Designing a nanobody against a Kribbella DUF7674 protein

The target is a DUF7674 domain-containing protein from Kribbella.

Target sequence: MITFAQLPSLLVEWFQSAEEPVRTLIRERPGEGAVLTFGIVSECFWWGIFEPALRVHDVDVIVRCLRVAERLLDEGDQVIQDALVVRVLDYLSDPSWQEVVRLYSGPKA

Starting nanobody, numbered sequentially rather than by an antibody scheme: QVQLQESGGGLVQAGGSLRLSCAASGSGGIINNMGWYRQAPGKQREFVAISTSVMLYYAGSVKGRFTISRDNAKNTVYLQMNSLEPEDTAVYYCNVVAKRKEYWGQGTQVTVSA

Predicted complex (target, then binder):
């Protein structure tokens, strides 16, 4: 099980470009505990990596983001799962992304 | 940029009801991701409910008792809280995502007495 406390460092490990955005968010929002996870998923993962990759059709990054999202939904704690549902799956339902999601998603996404 | 104003908190006996409101201003349009979180004394803030463009989603502990709704013309989200229990005592925070940023209200206190 992946815990919400582990997610910031794991995201940086999976996507080195997330290092500065994650560090900045942690510095700017001290003491938020589990709720920071929603910000990490929204600002650092979705808006920082996934949505830009979708916009420029970077297939390699898109597939990695889908696999990360699927893994977090499968192996993440309840905080992580809630954050993914409300800050990633909602945006992926946009018609602009449905074909990409259909082509590259596994059963969890 | 976005300003959030919660209201509707208060003191209520167990079994009672409250309705929270959160009005958002300064977004320049409709906000599609509006929700509620809460923080009990000595605990971490936790997710309660969210209204998005495609779904309503609830934490398991409030499902069936709480109902989220919204008025898009006013950019306002509501939380109807029924069958309140002492465990629901917390500061309730409005949260929205607009223009790739998340915004938090100042919170409104809900106290449920036994």
């Amino acid at each position: 099980m992946i815990t919400f406390a582990q997610l910031p460092s794991l995201l940086v490990e999976w996507f080195q470009s997330a290092e500065e955005p994650v560090r900045t968010l942690i510095r700017e929002r001290p003491g938020e505990g589990a709720v920071l996870t929603f910000g990490i998923v929204s600002e650092c993962f979705w808006w920082g990596i996934f949505e830009p990759a979708l916009r420029v059709h970077d297939v390699d990054v898109i597939v990695r983001c889908l696999r990360v999202a699927e893994r977090l939904l499968d192996e993440g704690d309840q905080v992580i799962q809630d954050a993914l549902v409300v800050r990633v799956l909602d945006y992926l339902s946009d018609p602009s992304w449905q074909e990409v999601v259909r082509l590259y998603s596994g059963p969890k996404a | 940029q976005v300003q959030l104003q919660e209201s509707g908190g208060g003191l209520v006996q167990a079994g009672g009801s409250l309705r929270l409101s959160c009005a958002a201003s300064g977004s320049g349009g409709i906000i599609n991701n509006m929700g509620w979180y809460r923080q009990a004394p000595g605990k971490q803030r936790e997710f309660v409910a969210i209204s998005t463009s495609v779904m309503l989603y609830y934490a398991g502990s409030v499902k069936g008792r709480f109902t989220i709704s919204r008025d898009n013309a006013k950019n306002t989200v509501y939380l109807q809280m029924n069958s309140l229990e002492p465990e629901d005592t917390a500061v309730y925070y409005c949260n929205v995502v607009a223009k790739r940023k998340e915004y938090w209200g100042q919170g409104t206190q809900v106290t449920v007495s036994a």

All structures and effects of sequence changes are inferred from computer predictions, not measured.

1. True or false: with glutamine in place of Asn33 and threonine in place of Val54, the nanobody binds less well than the starting design. False; it is predicted to bind better, and becomes the incumbent, the design to build on and beat. In CDR1, Gln33 keeps a hydrogen bond to the backbone of target Val86 and adds one to target Arg87. In CDR2, Thr54 hydrogen-bonds to target Asp90, which valine only rests against. The longer amide, the new hydroxyl or both may be responsible.

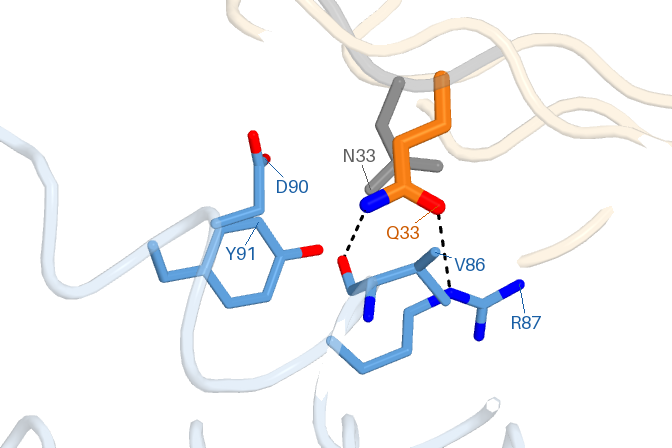
Glutamine (orange) in place of Asn33 (gray), with target Val86, Arg87, Asp90 and Tyr91 in blue. Here and below, any dashes link polar atoms that lie close in one sampled model; the description keeps to bonds found in a majority of the models.

2. Valine in place of Met55, with tryptophan in place of Arg100, would impair recognition of the target. True? Yes; predicted recognition suffers badly, and no reliable binding pose emerges. In the incumbent, Met55 of CDR2 lies against target Val85 and Asp90, and Arg100 of CDR3 against target Trp47. A short branched side chain and a bulky ring may be poor substitutes for these long, flexible ones, but their effects cannot be separated.

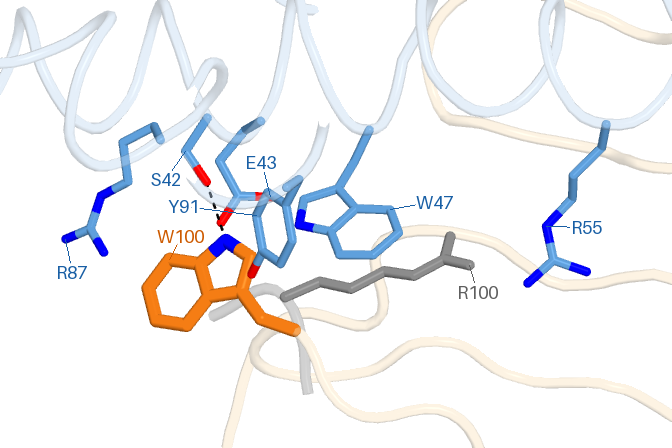
Tryptophan in place of Arg100, with target residues including Trp47, Arg55 and Tyr91.

3. The mutant with aspartate in place of Asn32 is a better binder than the incumbent. Agree or disagree? Agree; it is predicted to bind better and takes over as incumbent. Asn32, in CDR1, has no consistent contact with the target, while aspartate grazes target Trp47 and Tyr91. Such light contacts hardly explain the gain from a replacement that keeps the size and adds a negative charge.

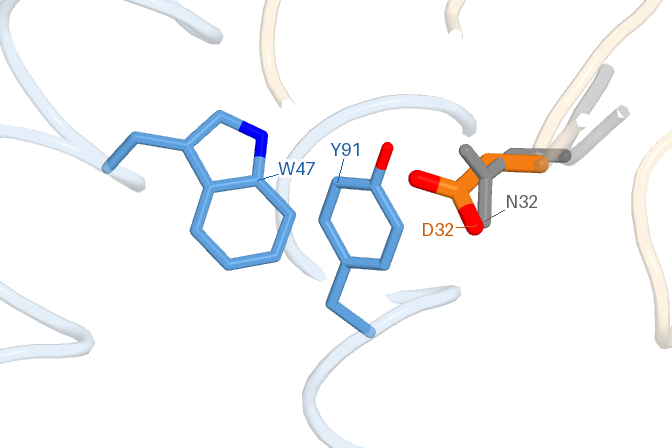
Aspartate in place of Asn32, with target Trp47 and Tyr91.

4. Would asparagine in place of both Thr52 and Met55 make a stronger or a weaker candidate? Weaker, the prediction suggests, so the incumbent stays. In CDR2, Asn52 still hydrogen-bonds to target Asp90 but lacks threonine's packing against it. Asn55 only brushes target Asp90 and Ser93, giving up methionine's fit against Val85 and Asp90. The binder's Thr54 also loses its bond to Asp90. This patch seems to need close packing as well as polar partners.

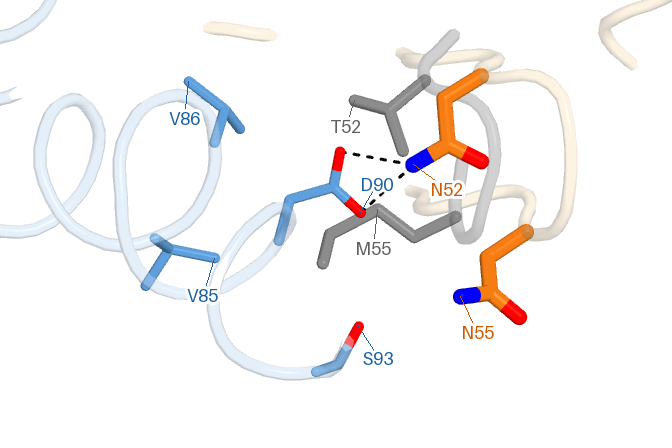
Asparagine in place of Thr52 and Met55, with target Val85, Val86, Asp90 and Ser93.

5. Should glutamine in place of Ser53 go into the affinity-maturation round? No; it is predicted to undermine binding. Ser53 lightly touches target Asp90, whereas glutamine finds no lasting partner. Nearby in CDR2, Met55 comes away from target Val85 and Asp90, and Tyr57 switches its hydrogen bond from target Asp82 to Asp90. The harm may therefore be indirect, arising from disturbed neighbours.

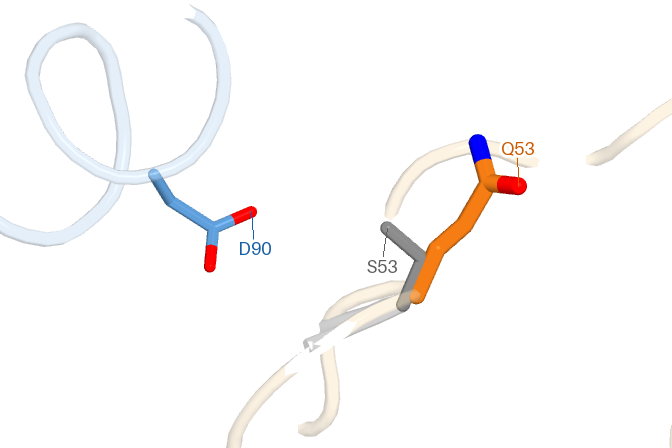
Glutamine in place of Ser53, with target Asp90.

6. True or false: with isoleucine in place of Gly28, the nanobody no longer binds as well as the incumbent. True; predicted binding is far weaker. Neither residue at this CDR1 position steadily contacts the target. Yet the binder's Met55 loses its packing and Tyr57 trades its bond to target Asp82 for one to Asp90, while binder Asp32 settles against target Tyr91. Glycine perhaps permits a loop shape that isoleucine resists.

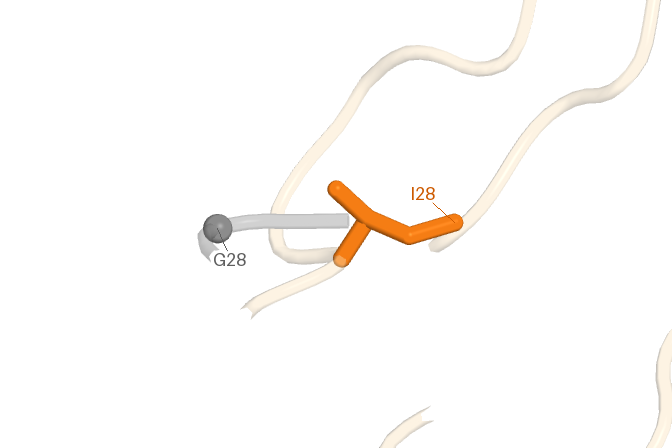
Isoleucine in place of Gly28, with no target residue near enough to draw.

7. Asparagine in place of Asp32, with valine in place of Thr54, would impair recognition. Is that so? It is; modelled recognition falls sharply. Both replacements restore starting residues. Asn32 rests against target Tyr91, which aspartate only grazes, and Val54 meets target Asp90 without threonine's hydrogen bond. Mutant 3 suggests that losing aspartate is part of the cost, and leaving a carboxylate beside a nonpolar side chain may add to it.

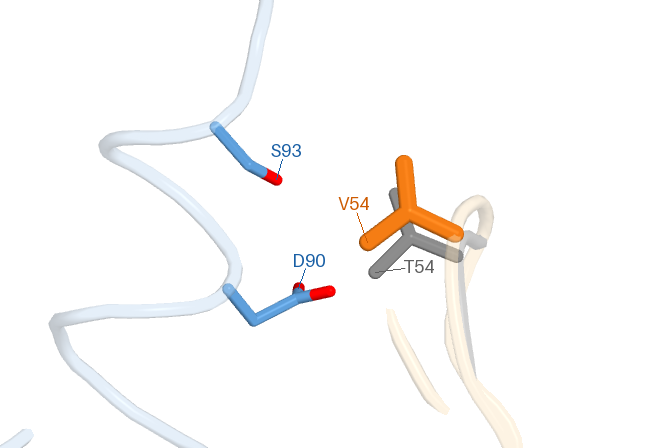
Valine in place of Thr54, with target Asp90 and Ser93.

8. Leucine in place of Asp32 and proline in place of Thr52 make a better binder than the incumbent. Agree or disagree? Disagree; the mutant is computed to be far worse and cannot be placed on the target with confidence. Proline has no hydroxyl to reproduce Thr52's bond to target Asp90 and may distort CDR2. Leucine removes the CDR1 charge near target Trp47 and Tyr91. Either could do the damage.

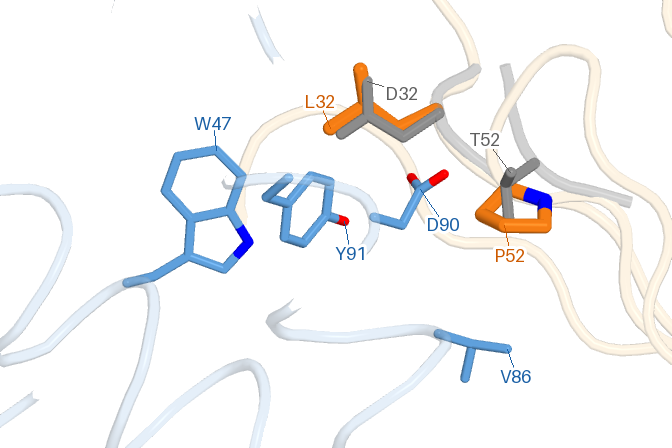
Proline in place of Thr52 and leucine in place of Asp32, overlaid on the incumbent's pose with target Trp47, Val86, Asp90 and Tyr91.

9. Would valine in place of Thr52 and aspartate in place of Asn95 give a stronger or a weaker candidate? Much weaker, by prediction, with no dependable pose. Valine has threonine's shape but lacks the hydroxyl that suits target Asp90. Asn95, in CDR3, just reaches target Arg87, so an acid there might look attractive, but any such attraction fails to rescue the pair.

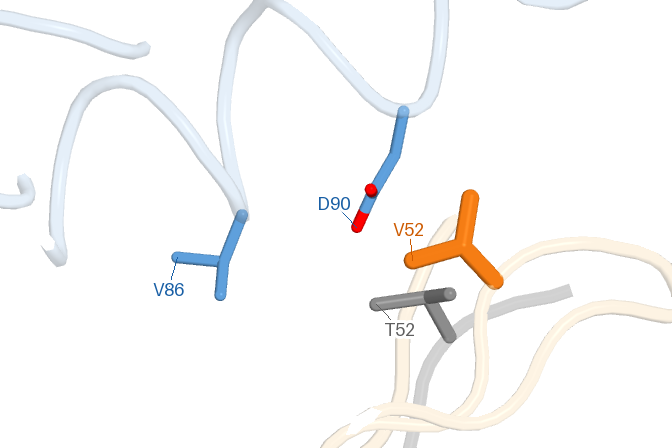
Valine in place of Thr52, with target Val86 and Asp90.

10. Should threonine in place of Arg100 be carried into affinity maturation? No; it is expected to weaken binding greatly. Threonine still lies against target Trp47 and removes a positive charge from beside target Arg55. The backbone of binder Lys99 even gains a hydrogen bond to that tryptophan. These contacts do not explain the loss, a reminder that relieving an apparent repulsion need not help.

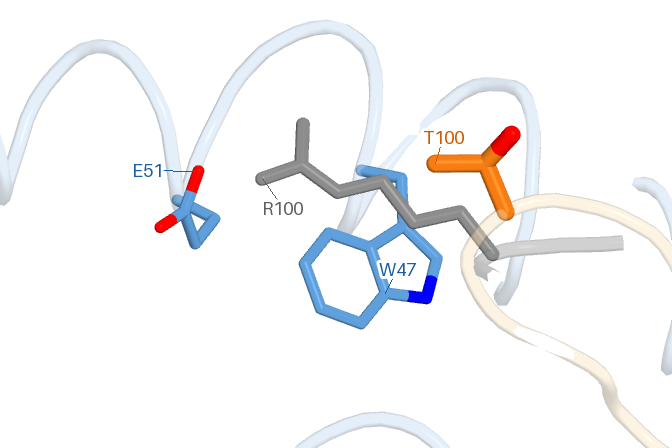
Threonine in place of Arg100, with target Trp47 and Glu51.

11. True or false: with asparagine in place of Gln33 and valine in place of Ser53, binding falls short of the incumbent's. True, and by a wide predicted margin. Asn33 bonds to target Arg87 but misses the Val86 backbone, while Val53, like serine, only skims target Asp90. A new bond from binder Asp32 to target Tyr91 does not compensate. Asparagine may be too short to bridge both partners, though valine could share the blame.

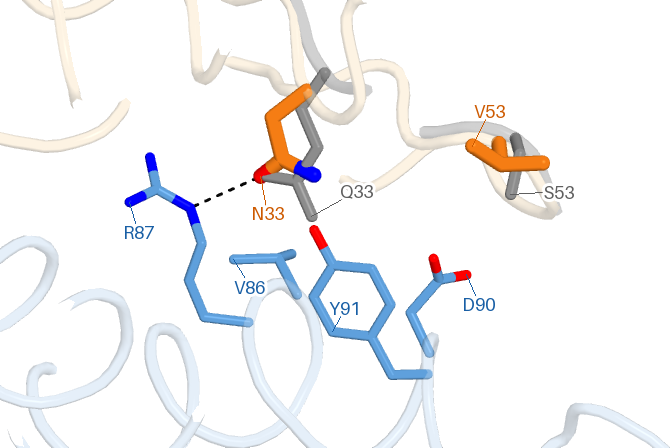
Asparagine in place of Gln33 and valine in place of Ser53, with target Val86, Arg87, Asp90 and Tyr91.

12. Arginine in place of Tyr57 would impair recognition of the target. True? True; the computed impairment is severe. This CDR2 tyrosine hydrogen-bonds to target Asp82 and lies across Asp82, Val85 and Val86. Arginine forms a salt bridge with Asp82 and still touches both valines, which sounds promising. A flat aromatic ring probably covers this largely nonpolar patch better than a flexible, charged chain.

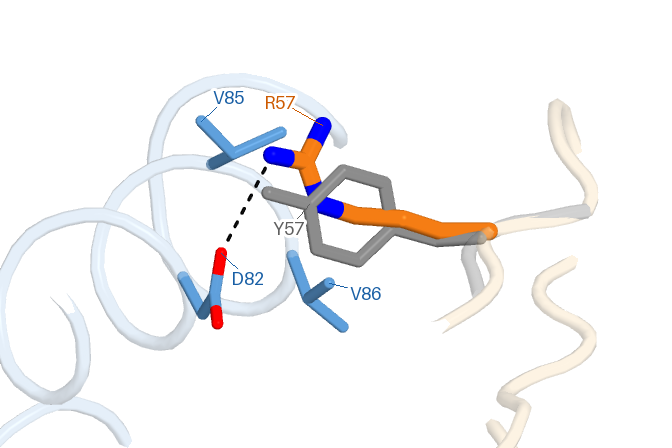
Arginine in place of Tyr57, with target Asp82, Val85 and Val86.

13. The mutant with valine in place of Gln33 outperforms the incumbent. Agree or disagree? Disagree; its predicted binding is far worse and its pose uncertain. Valine's short, nonpolar side chain cannot supply glutamine's hydrogen bonds to target Arg87 and the Val86 backbone. As a lone replacement, it supports the inference that position 33 needs reach and polarity.

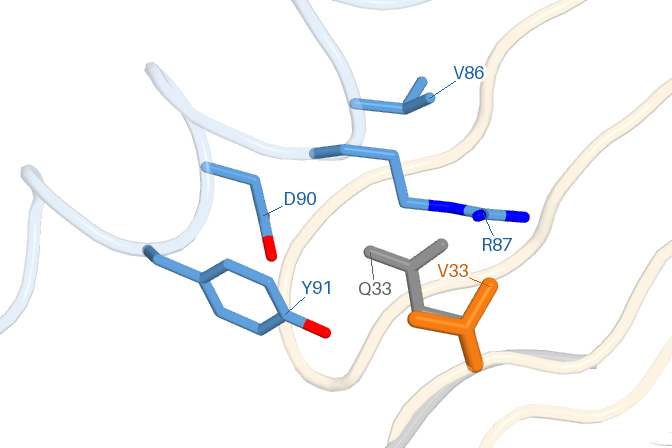
Valine in place of Gln33, overlaid on the incumbent's pose with target Val86, Arg87, Asp90 and Tyr91.

14. Would the nanobody be a stronger or a weaker candidate with asparagine in place of Asp32 and isoleucine in place of Thr54? Far weaker, as modelled. Asn32 holds no steady contact, and Ile54 presses against target Asp90 without hydrogen-bonding to it. As in mutant 7, the charge and the hydroxyl disappear together, and a larger hydrophobic side chain does not make up for them.

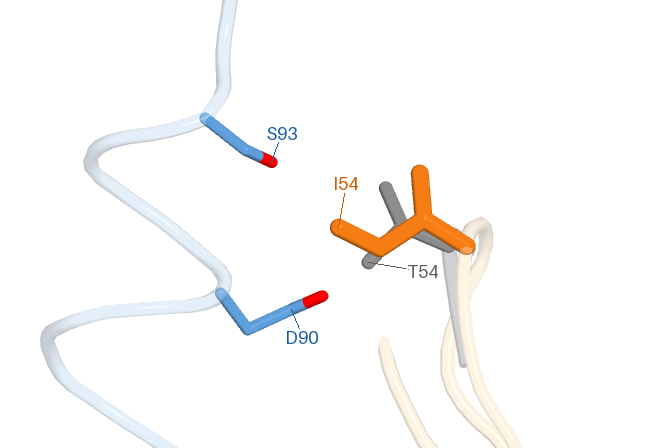
Isoleucine in place of Thr54, with target Asp90 and Ser93.

15. Do glycine in place of Asp32 and lysine in place of Arg100 belong in the affinity-maturation round? No; together they are predicted to undermine binding badly. Glycine gives up the faint contacts with target Trp47 and Tyr91. Lysine, like arginine, sits against target Trp47 and near Arg55, and binder Val97 gains contact with target Arg87. These modest shifts leave so large a drop unexplained.

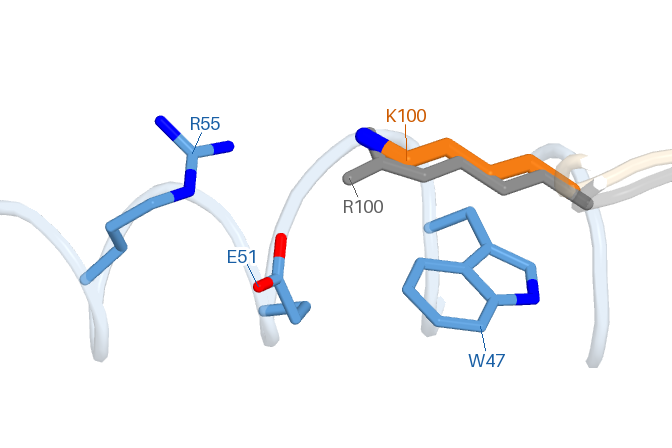
Lysine in place of Arg100, with target Trp47, Glu51 and Arg55.

16. True or false: with tyrosine in place of Ala98 and serine in place of Lys99, the nanobody no longer matches the incumbent. False; it is predicted to bind better and becomes the new incumbent. Neither CDR3 position steadily touches the target, before or after. However, binder Asp32 now packs against target Tyr91, both Asp32 and Gln33 hydrogen-bond to that tyrosine, and binder Glu102 is no longer near the like charge of target Glu32. The pair seems to act indirectly, perhaps by adjusting how the loops sit.

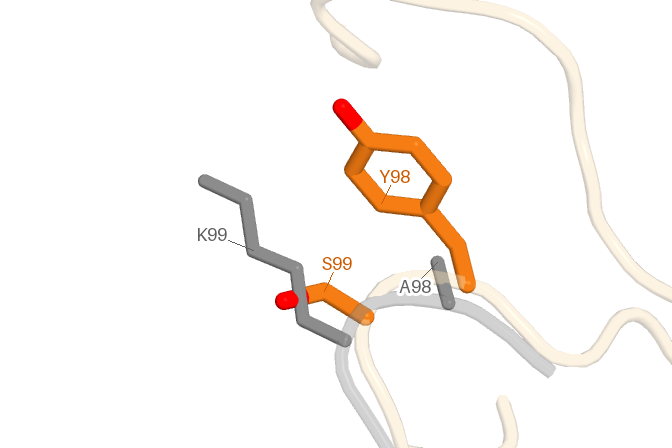
Tyrosine in place of Ala98 and serine in place of Lys99, with no target residue near enough to draw.

17. Lysine in place of Arg100, with aspartate in place of Glu102, would impair recognition. True? Yes; predicted recognition drops steeply, although both charges are conserved. Lys100 stays against target Trp47 and clear of Arg55, but loses the salt bridge that arginine makes with target Glu51 in this incumbent. Asp102 keeps the bridges to target Arg29 and Arg87. Binder Gln33, Val97 and Trp104 lose interactions with target Tyr91, Trp47 and Glu32, respectively, suggesting that side-chain geometry matters in CDR3 as well as charge.

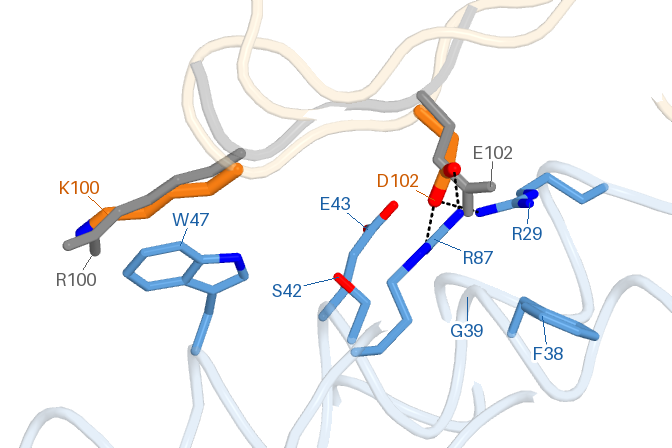
Aspartate in place of Glu102 and lysine in place of Arg100, with target residues including Arg29, Glu43, Trp47 and Arg87.

18. Serine in place of Val97 makes a better binder than the incumbent. Agree or disagree? Disagree; it is expected to bind far worse. Val97, in CDR3, nestles against target Trp47, whereas the smaller, polar serine merely brushes target Tyr91. Binder Asp32 and Gln33 also lose their hold on Tyr91. Valine's nonpolar bulk may both suit the tryptophan ring and support the neighbouring CDR1 contacts.

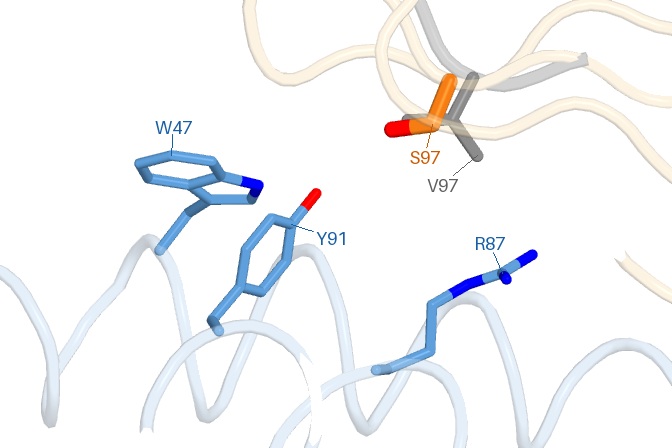
Serine in place of Val97, with target Trp47, Arg87 and Tyr91.

The best design is mutant 16, with a confidently modelled interface and far better predicted binding than the start. It carries forward Asp32, Gln33, Thr54, Tyr98 and Ser99.

Final sequence: QVQLQESGGGLVQAGGSLRLSCAASGSGGIIDQMGWYRQAPGKQREFVAISTSTMLYYAGSVKGRFTISRDNAKNTVYLQMNSLEPEDTAVYYCNVVYSRKEYWGQGTQVTVSA

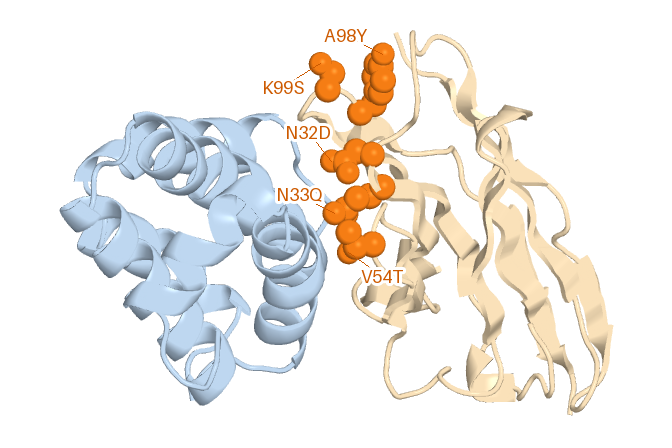
The final complex, with the target pale blue, the binder pale orange and side chains that differ from the start as orange spheres.

For this target, the predictions favor hydrogen-bonding side chains along its helical Val86 to Tyr91 stretch: aspartate at binder position 32 for Tyr91, glutamine at 33 for Val86, Arg87 and Tyr91, and threonines at 52 and 54 for Asp90. They favor nonpolar or aromatic cover alongside, with binder Met55 and Tyr57 over the target's Val85 region and binder Val97 against target Trp47. Long charged side chains complete the loop contacts, Arg100 pairing with target Glu51 and Glu102 with target Arg29 and Arg87. Framework Tyr37, Phe47 and Trp104 cover the patch around target Val35 and Phe38, though no mutant tests them.

The predictions argue for keeping Gly28, Ser53 and the Tyr98 and Ser99 pair, despite their scant direct contact. They disfavor shortening Gln33 or Arg100, making Val97 polar and trading Tyr57's ring for a charge. On the evidence of paired replacements only, they also disfavor removing the hydroxyls that face target Asp90.